# Fitting a nanobody to a bacterial DUF6883 protein

How can a binder grip a surface that mixes charged side chains, nonpolar patches and exposed backbone? Covering nonpolar groups tends to favor association, while polar groups stripped of water need new partners. This site on a bacterial DUF6883 domain-containing protein poses that problem across a helix, loops and strands.

Target sequence: MKPVPATAVVALQLEIGYAMKIPNADRAVIDAGKLVDYLLNPEHRRGGSKAALLISFGYSSAAWQQLEEALRRDHLSQDVFRVRQSAYGTRYEIRAHLSTPIGQPLMLRSVWQVDTGTDVPRFITAYPD

Starting nanobody: QVQLVESGGGLVQAGGSLRLSCAASGAVDDISQMTWFRQAPGKEREFVAAVIWVFGRTTYLPSVKGRFTISRDNAKNTVYLQMSSLKPEDTAVYYCGGSEYLRRRRASEIDYWGQGTQVTVSS

Every structure and binding effect here comes from computation, not measurement. Numbering runs sequentially along each chain rather than by an antibody scheme. Each design alters the working design, the best nanobody so far, and is compared with it.

## 1. L102G

The binder's L102, in CDR3, rests against target M20, V80 and V83, and its backbone hydrogen-bonds to that of F81. What does L102G do?

Prediction: Predicted affinity decreases sharply, and no reliable pose emerges. Glycine can still form backbone bonds, so lost packing and added flexibility are the likely causes.

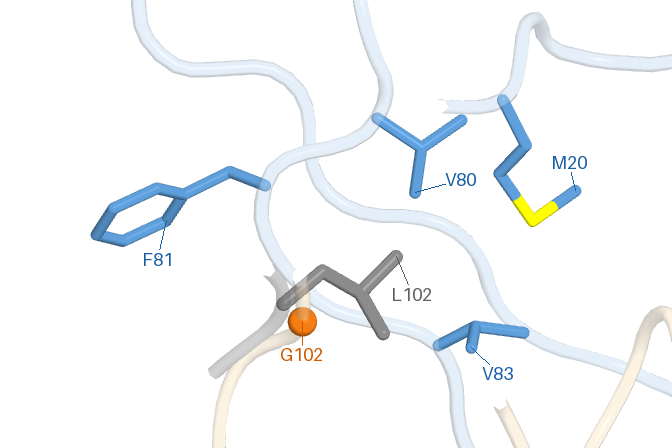
L102G overlaid on the earlier pose, with the old side chain gray, the new residue orange, and target M20, V80, F81 and V83 blue. Dashes in these pictures mark polar contacts in a single prediction; the text counts only contacts that most of the models share.

## 2. Y101P

Next door, the binder's Y101 lies against target F81 and R82. How does Y101P fare?

Prediction: It is predicted to destabilize the complex greatly, leaving the pose uncertain. Proline removes the aromatic ring and may distort the backbone beside L102.

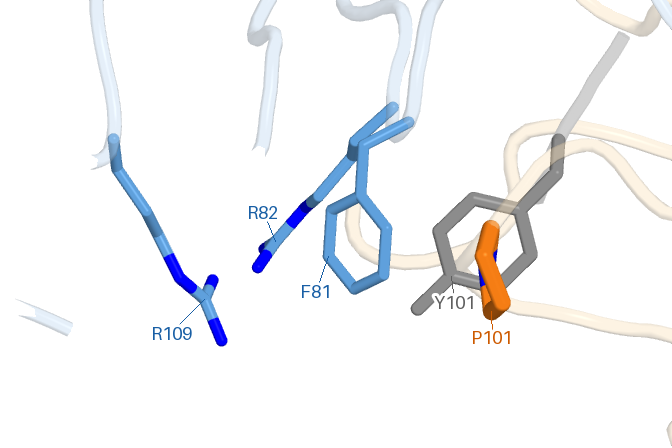
Y101P with target F81, R82 and R109.

## 3. F55N

In CDR2, F55 touches target M20 and Y92. What happens when F55N swaps its ring for a small amide?

Prediction: The change is predicted to be tolerated, but brings no clear gain and is not kept. N55 only grazes M20. The binder's V54 gains target M20 and loses R84, while E100 loses a backbone hydrogen bond to target R82. V54 may partly cover for the missing ring.

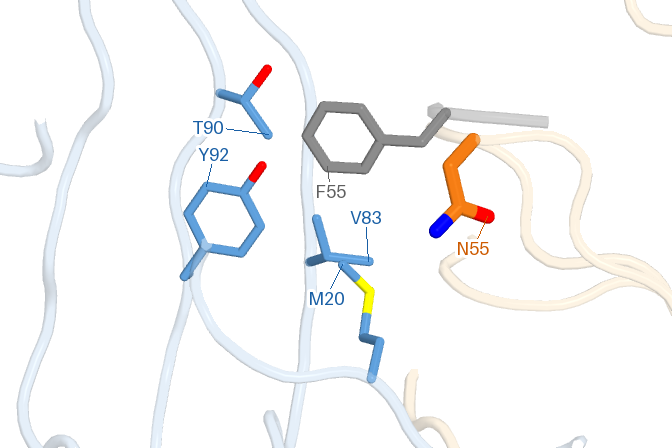
F55N with target M20, V83, T90 and Y92.

## 4. I31T/I52V/F55S

The binder's I31, in CDR1, brushes target V83. In CDR2, I52 contacts target M20, and F55 meets M20 and Y92. What follows from shrinking all three with I31T/I52V/F55S?

Prediction: Predicted affinity decreases greatly, with no dependable pose. Thinner packing around M20 may contribute, but no single change can be blamed.

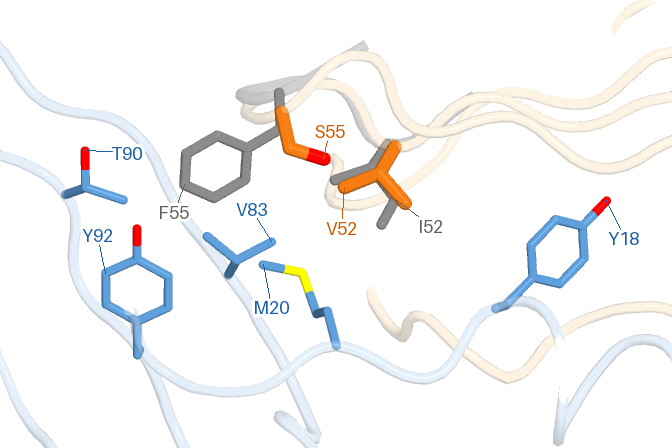
I52V and F55S with target Y18, M20, V83, T90 and Y92.

## 5. D30F

D30, in CDR1, forms a salt bridge with target R82. What if D30F puts a ring there?

Prediction: This is predicted to be damaging, and the binder cannot be placed confidently. The ring probably fails to compensate for the lost charge pair.

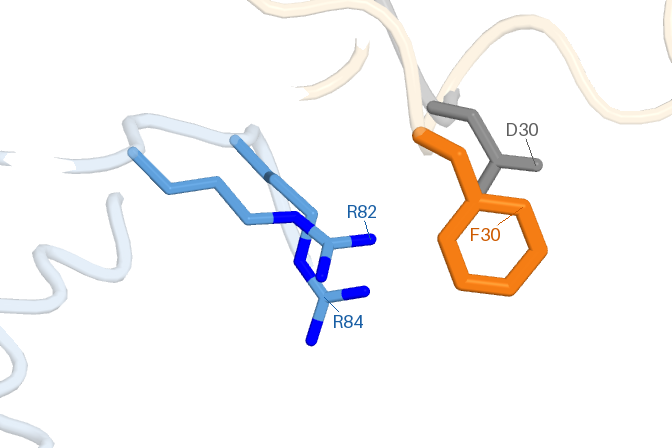
D30F with target R82 and R84.

## 6. E100T

E100, in CDR3, also forms a salt bridge with target R82, plus a backbone hydrogen bond. How does the neutral replacement E100T compare?

Prediction: Predicted affinity is essentially unchanged, and the working design keeps E100. T100 packs against R82, which may offset the lost bonds.

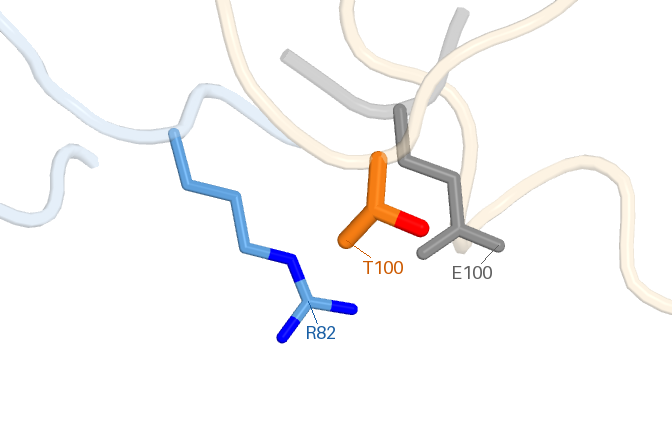
E100T with target R82.

## 7. F55Y

F55Y adds a hydroxyl to the binder ring that meets target M20 and Y92. Does it matter?

Prediction: The change is predicted to destabilize the complex, and no trustworthy pose results. Since asparagine is tolerated here, the trouble may lie in accommodating a longer ring with a polar tip.

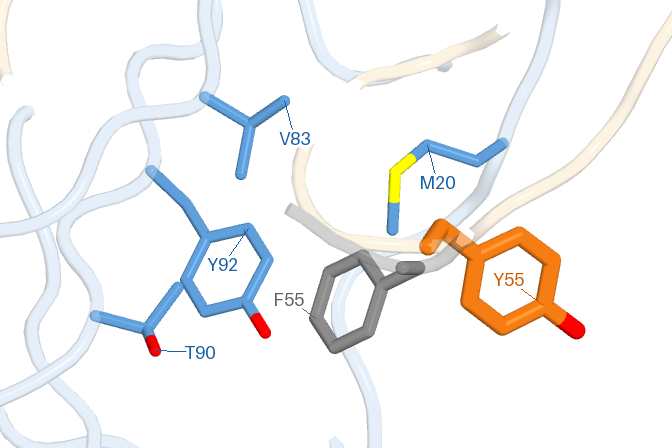
F55Y with target M20, V83, T90 and Y92.

## 8. R105V

R105, in CDR3, forms a salt bridge with E15 on the target helix. What comes of R105V, which is short and nonpolar?

Prediction: Predicted affinity increases, and this becomes the working design. V105 sits against target A11. The binder's V51 and I52 gain backbone hydrogen bonds to target Y18, while its R103 stops packing there. Valine may fit the helix more snugly than a flexible arginine, whose salt bridge must compete with water.

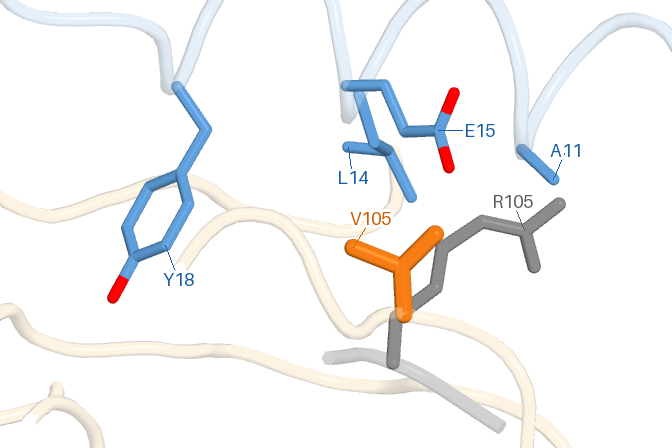
R105V with target A11, L14, E15 and Y18.

## 9. Q33G

In the working design, Q33 of CDR1 leans on target Y18. What is the effect of deleting its side chain with Q33G?

Prediction: It is predicted to be severely damaging, with the pose unresolved. Glycine probably leaves a gap beside Y18 or loosens CDR1.

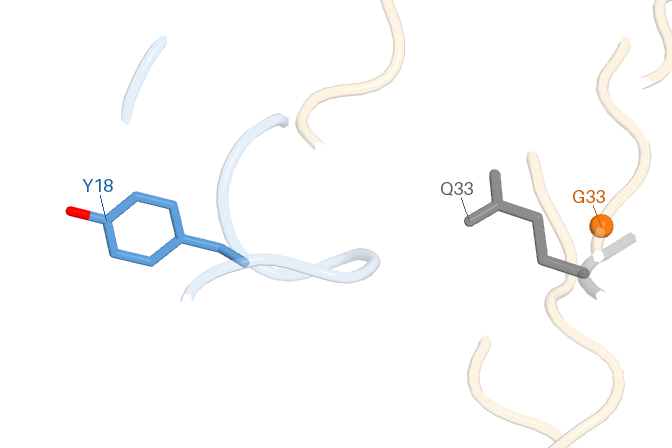
Q33G with target Y18.

## 10. D29I/I52F/F55N

D29, in CDR1, scarcely reaches target R84. The binder's I52 contacts target Y18 and M20, with a backbone hydrogen bond to Y18, and F55 touches M20 and Y92. What does D29I/I52F/F55N yield?

Prediction: The combination is predicted to be advantageous, and all three changes carry forward. I29 meets target Q85, F52 adds A19 to the existing contacts, and N55 only skims M20. Among other shifts, the binder's D30 gains a salt bridge with target R84, while Q33 loses its packing on Y18. F55N alone was neutral earlier, so new packing at 29 or 52 is a plausible cause, though neither is isolated.

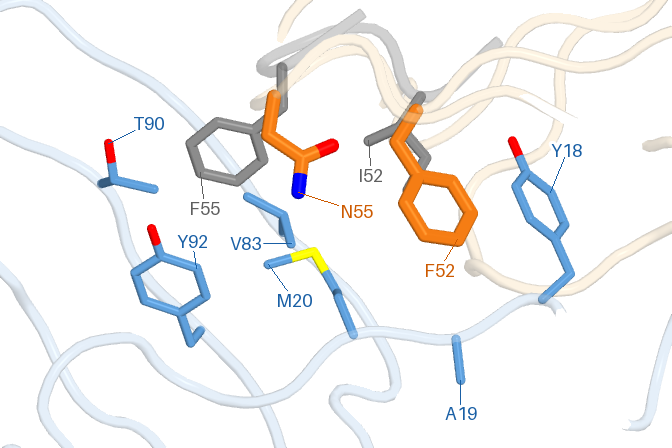
I52F and F55N with target Y18, A19, M20, V83, T90 and Y92.

## 11. Y101L

The binder's Y101 still lies against target F81 and R82. How does Y101L, aliphatic instead of aromatic, compare?

Prediction: Predicted affinity decreases. L101 touches the same residues, and neighboring L102 adds packing on F81, so the contacts do not explain the loss. Together with the proline result, this suggests a preference for a flat ring.

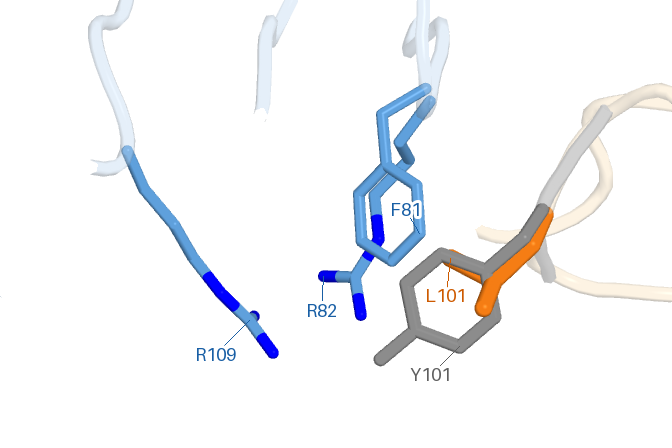
Y101L with target F81, R82 and R109.

## 12. R57I

R57, in CDR2, hydrogen-bonds to the backbone of target G17 and A19, and both packs against Y18 and bonds to it through its own backbone. Where does R57I lead?

Prediction: It is predicted to stabilize the complex and joins the working design. I57 keeps only the Y18 packing, and binder residues 50 to 52 lose their backbone bonds to Y18. However, the binder's Q33 now packs against and hydrogen-bonds to Y18, and I29 reaches target R84. A compact nonpolar group may let the surrounding residues settle better.

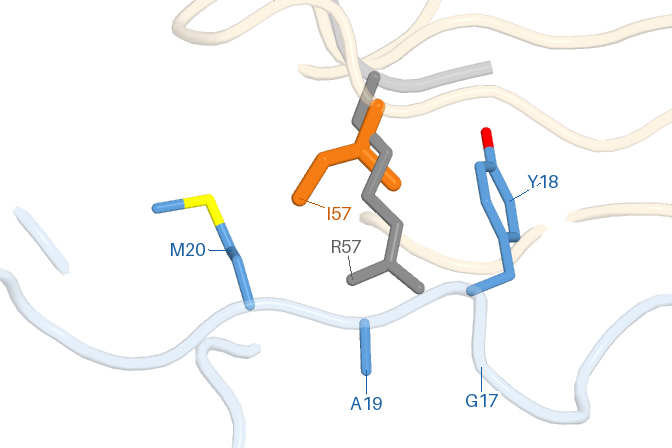
R57I with target G17, Y18, A19 and M20.

## 13. S32E

S32, in CDR1, hydrogen-bonds to the backbone of target V83, between R82 and R84. What happens when S32E brings in an acid?

Prediction: Predicted affinity decreases steeply, and no convincing pose remains. Despite the nearby arginines, glutamate may be too long, and it cannot donate a hydrogen bond as serine's hydroxyl can.

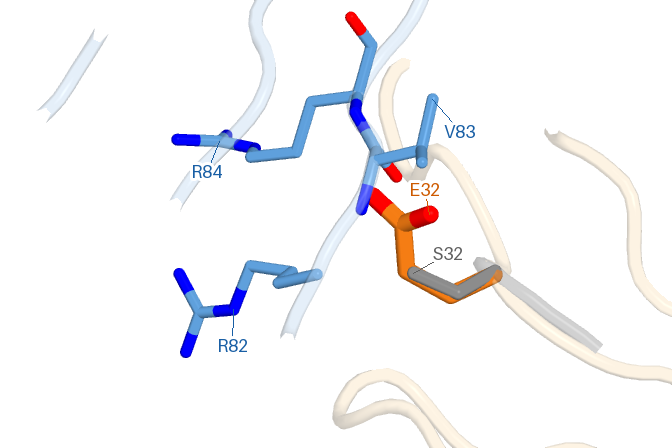
S32E overlaid on the earlier pose, with target R82, V83 and R84.

## 14. I29D/L102P/R106T

The binder's I29 lies along target R84, Q85 and S86. Its L102 contacts target M20, V80 and F81, pairing with the F81 backbone. R106, in CDR3, touches target A11 and forms a salt bridge with E15. What does I29D/L102P/R106T do?

Prediction: The set is predicted to destabilize the complex severely, with no reliable pose. Proline lacks the amide hydrogen used in backbone pairing, which makes L102P a suspect, but any of the three may contribute.

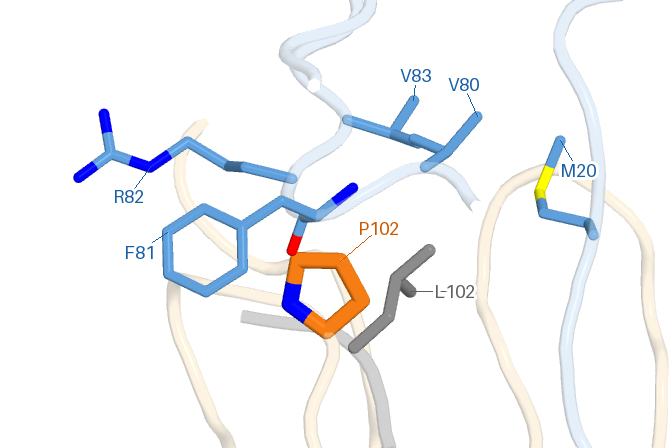
L102P overlaid on the earlier pose, with target M20, V80, F81, R82 and V83.

## 15. I29D/D30E/R106T

Here the binder's I29, along target R84 to S86, and R106, against target A11 and E15, change together with D30, which pairs with target R84. How does I29D/D30E/R106T fare?

Prediction: It is predicted to be highly damaging even with L102 intact, and the pose is again uncertain. Lost packing and disturbed salt bridges are possible causes that cannot be separated.

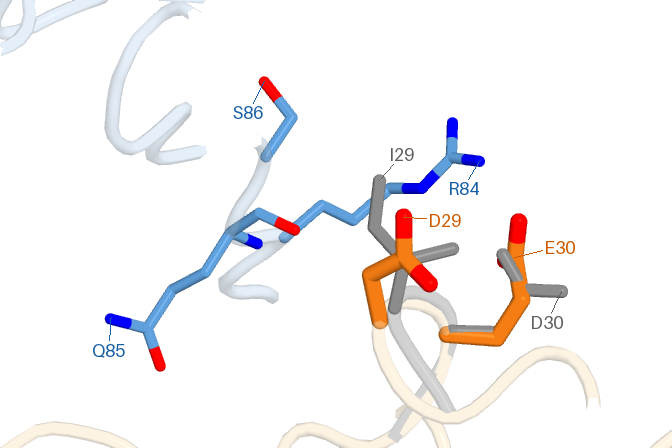
I29D and D30E overlaid on the earlier pose, with target R84, Q85 and S86.

## 16. I57W

The binder's I57 rests on target Y18. What does the much larger side chain of I57W bring?

Prediction: Predicted affinity decreases greatly. W57 touches target M20 and makes a backbone hydrogen bond to Y18, and the binder's R103 gains a salt bridge with target D79. Yet I29 loses target R84 and S86, and Q33 loses its hydrogen bond to Y18. The bulky ring may shift the binder enough to disturb CDR1.

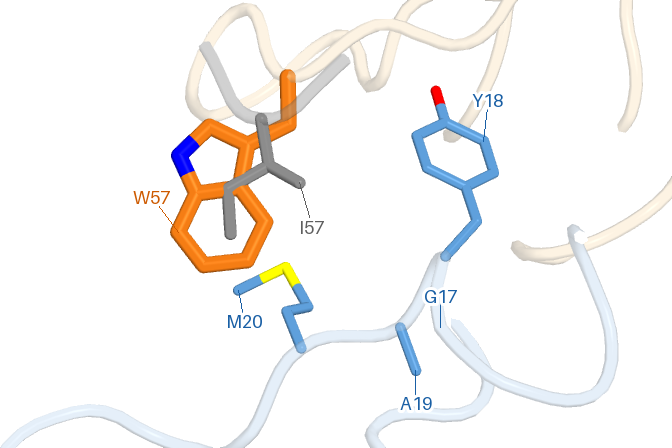
I57W with target G17, Y18, A19 and M20.

## What this target wants

Design 12 is the best overall. It carries D29I/I52F/F55N/R57I/R105V, has a confidently modelled interface, and is predicted to bind far better than the starting nanobody.

Final sequence: QVQLVESGGGLVQAGGSLRLSCAASGAVIDISQMTWFRQAPGKEREFVAAVFWVNGITTYLPSVKGRFTISRDNAKNTVYLQMSSLKPEDTAVYYCGGSEYLRRVRASEIDYWGQGTQVTVSS

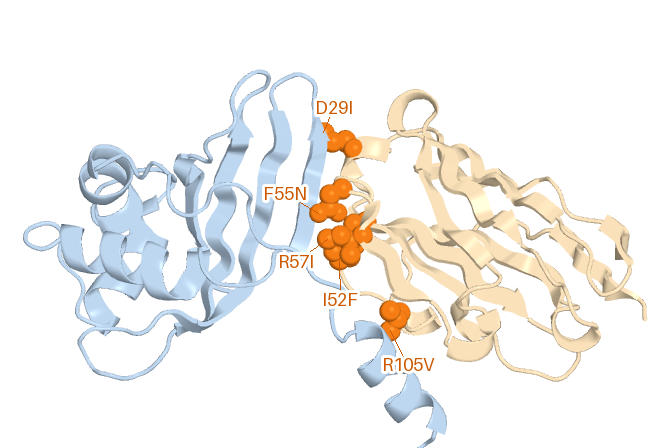
The final complex, with the target pale blue, the binder pale orange, and side chains that differ from the start as orange spheres.

Along the target's F81 to S86 strand, the predictions favor a binder with leucine at 102 for packing and backbone pairing, an aromatic ring at 101, a small hydrogen-bonding residue at 32 and aspartate at 30. Around target Y18, they favor glutamine at 33 and a compact nonpolar residue at 57. At the helix, valine is preferred to arginine at 105, while the binder's R106 pairs with target E15. Isoleucine at 29 and phenylalanine at 52 are supported only as part of a combination.

There is some latitude at binder positions 55, which accepts asparagine, and 100, which accepts threonine. The predictions argue against glycine at 33 or 102, proline in the CDR3 stretch that meets the strand, glutamate at 32, and the bulk of phenylalanine at 30, tyrosine at 55 or tryptophan at 57.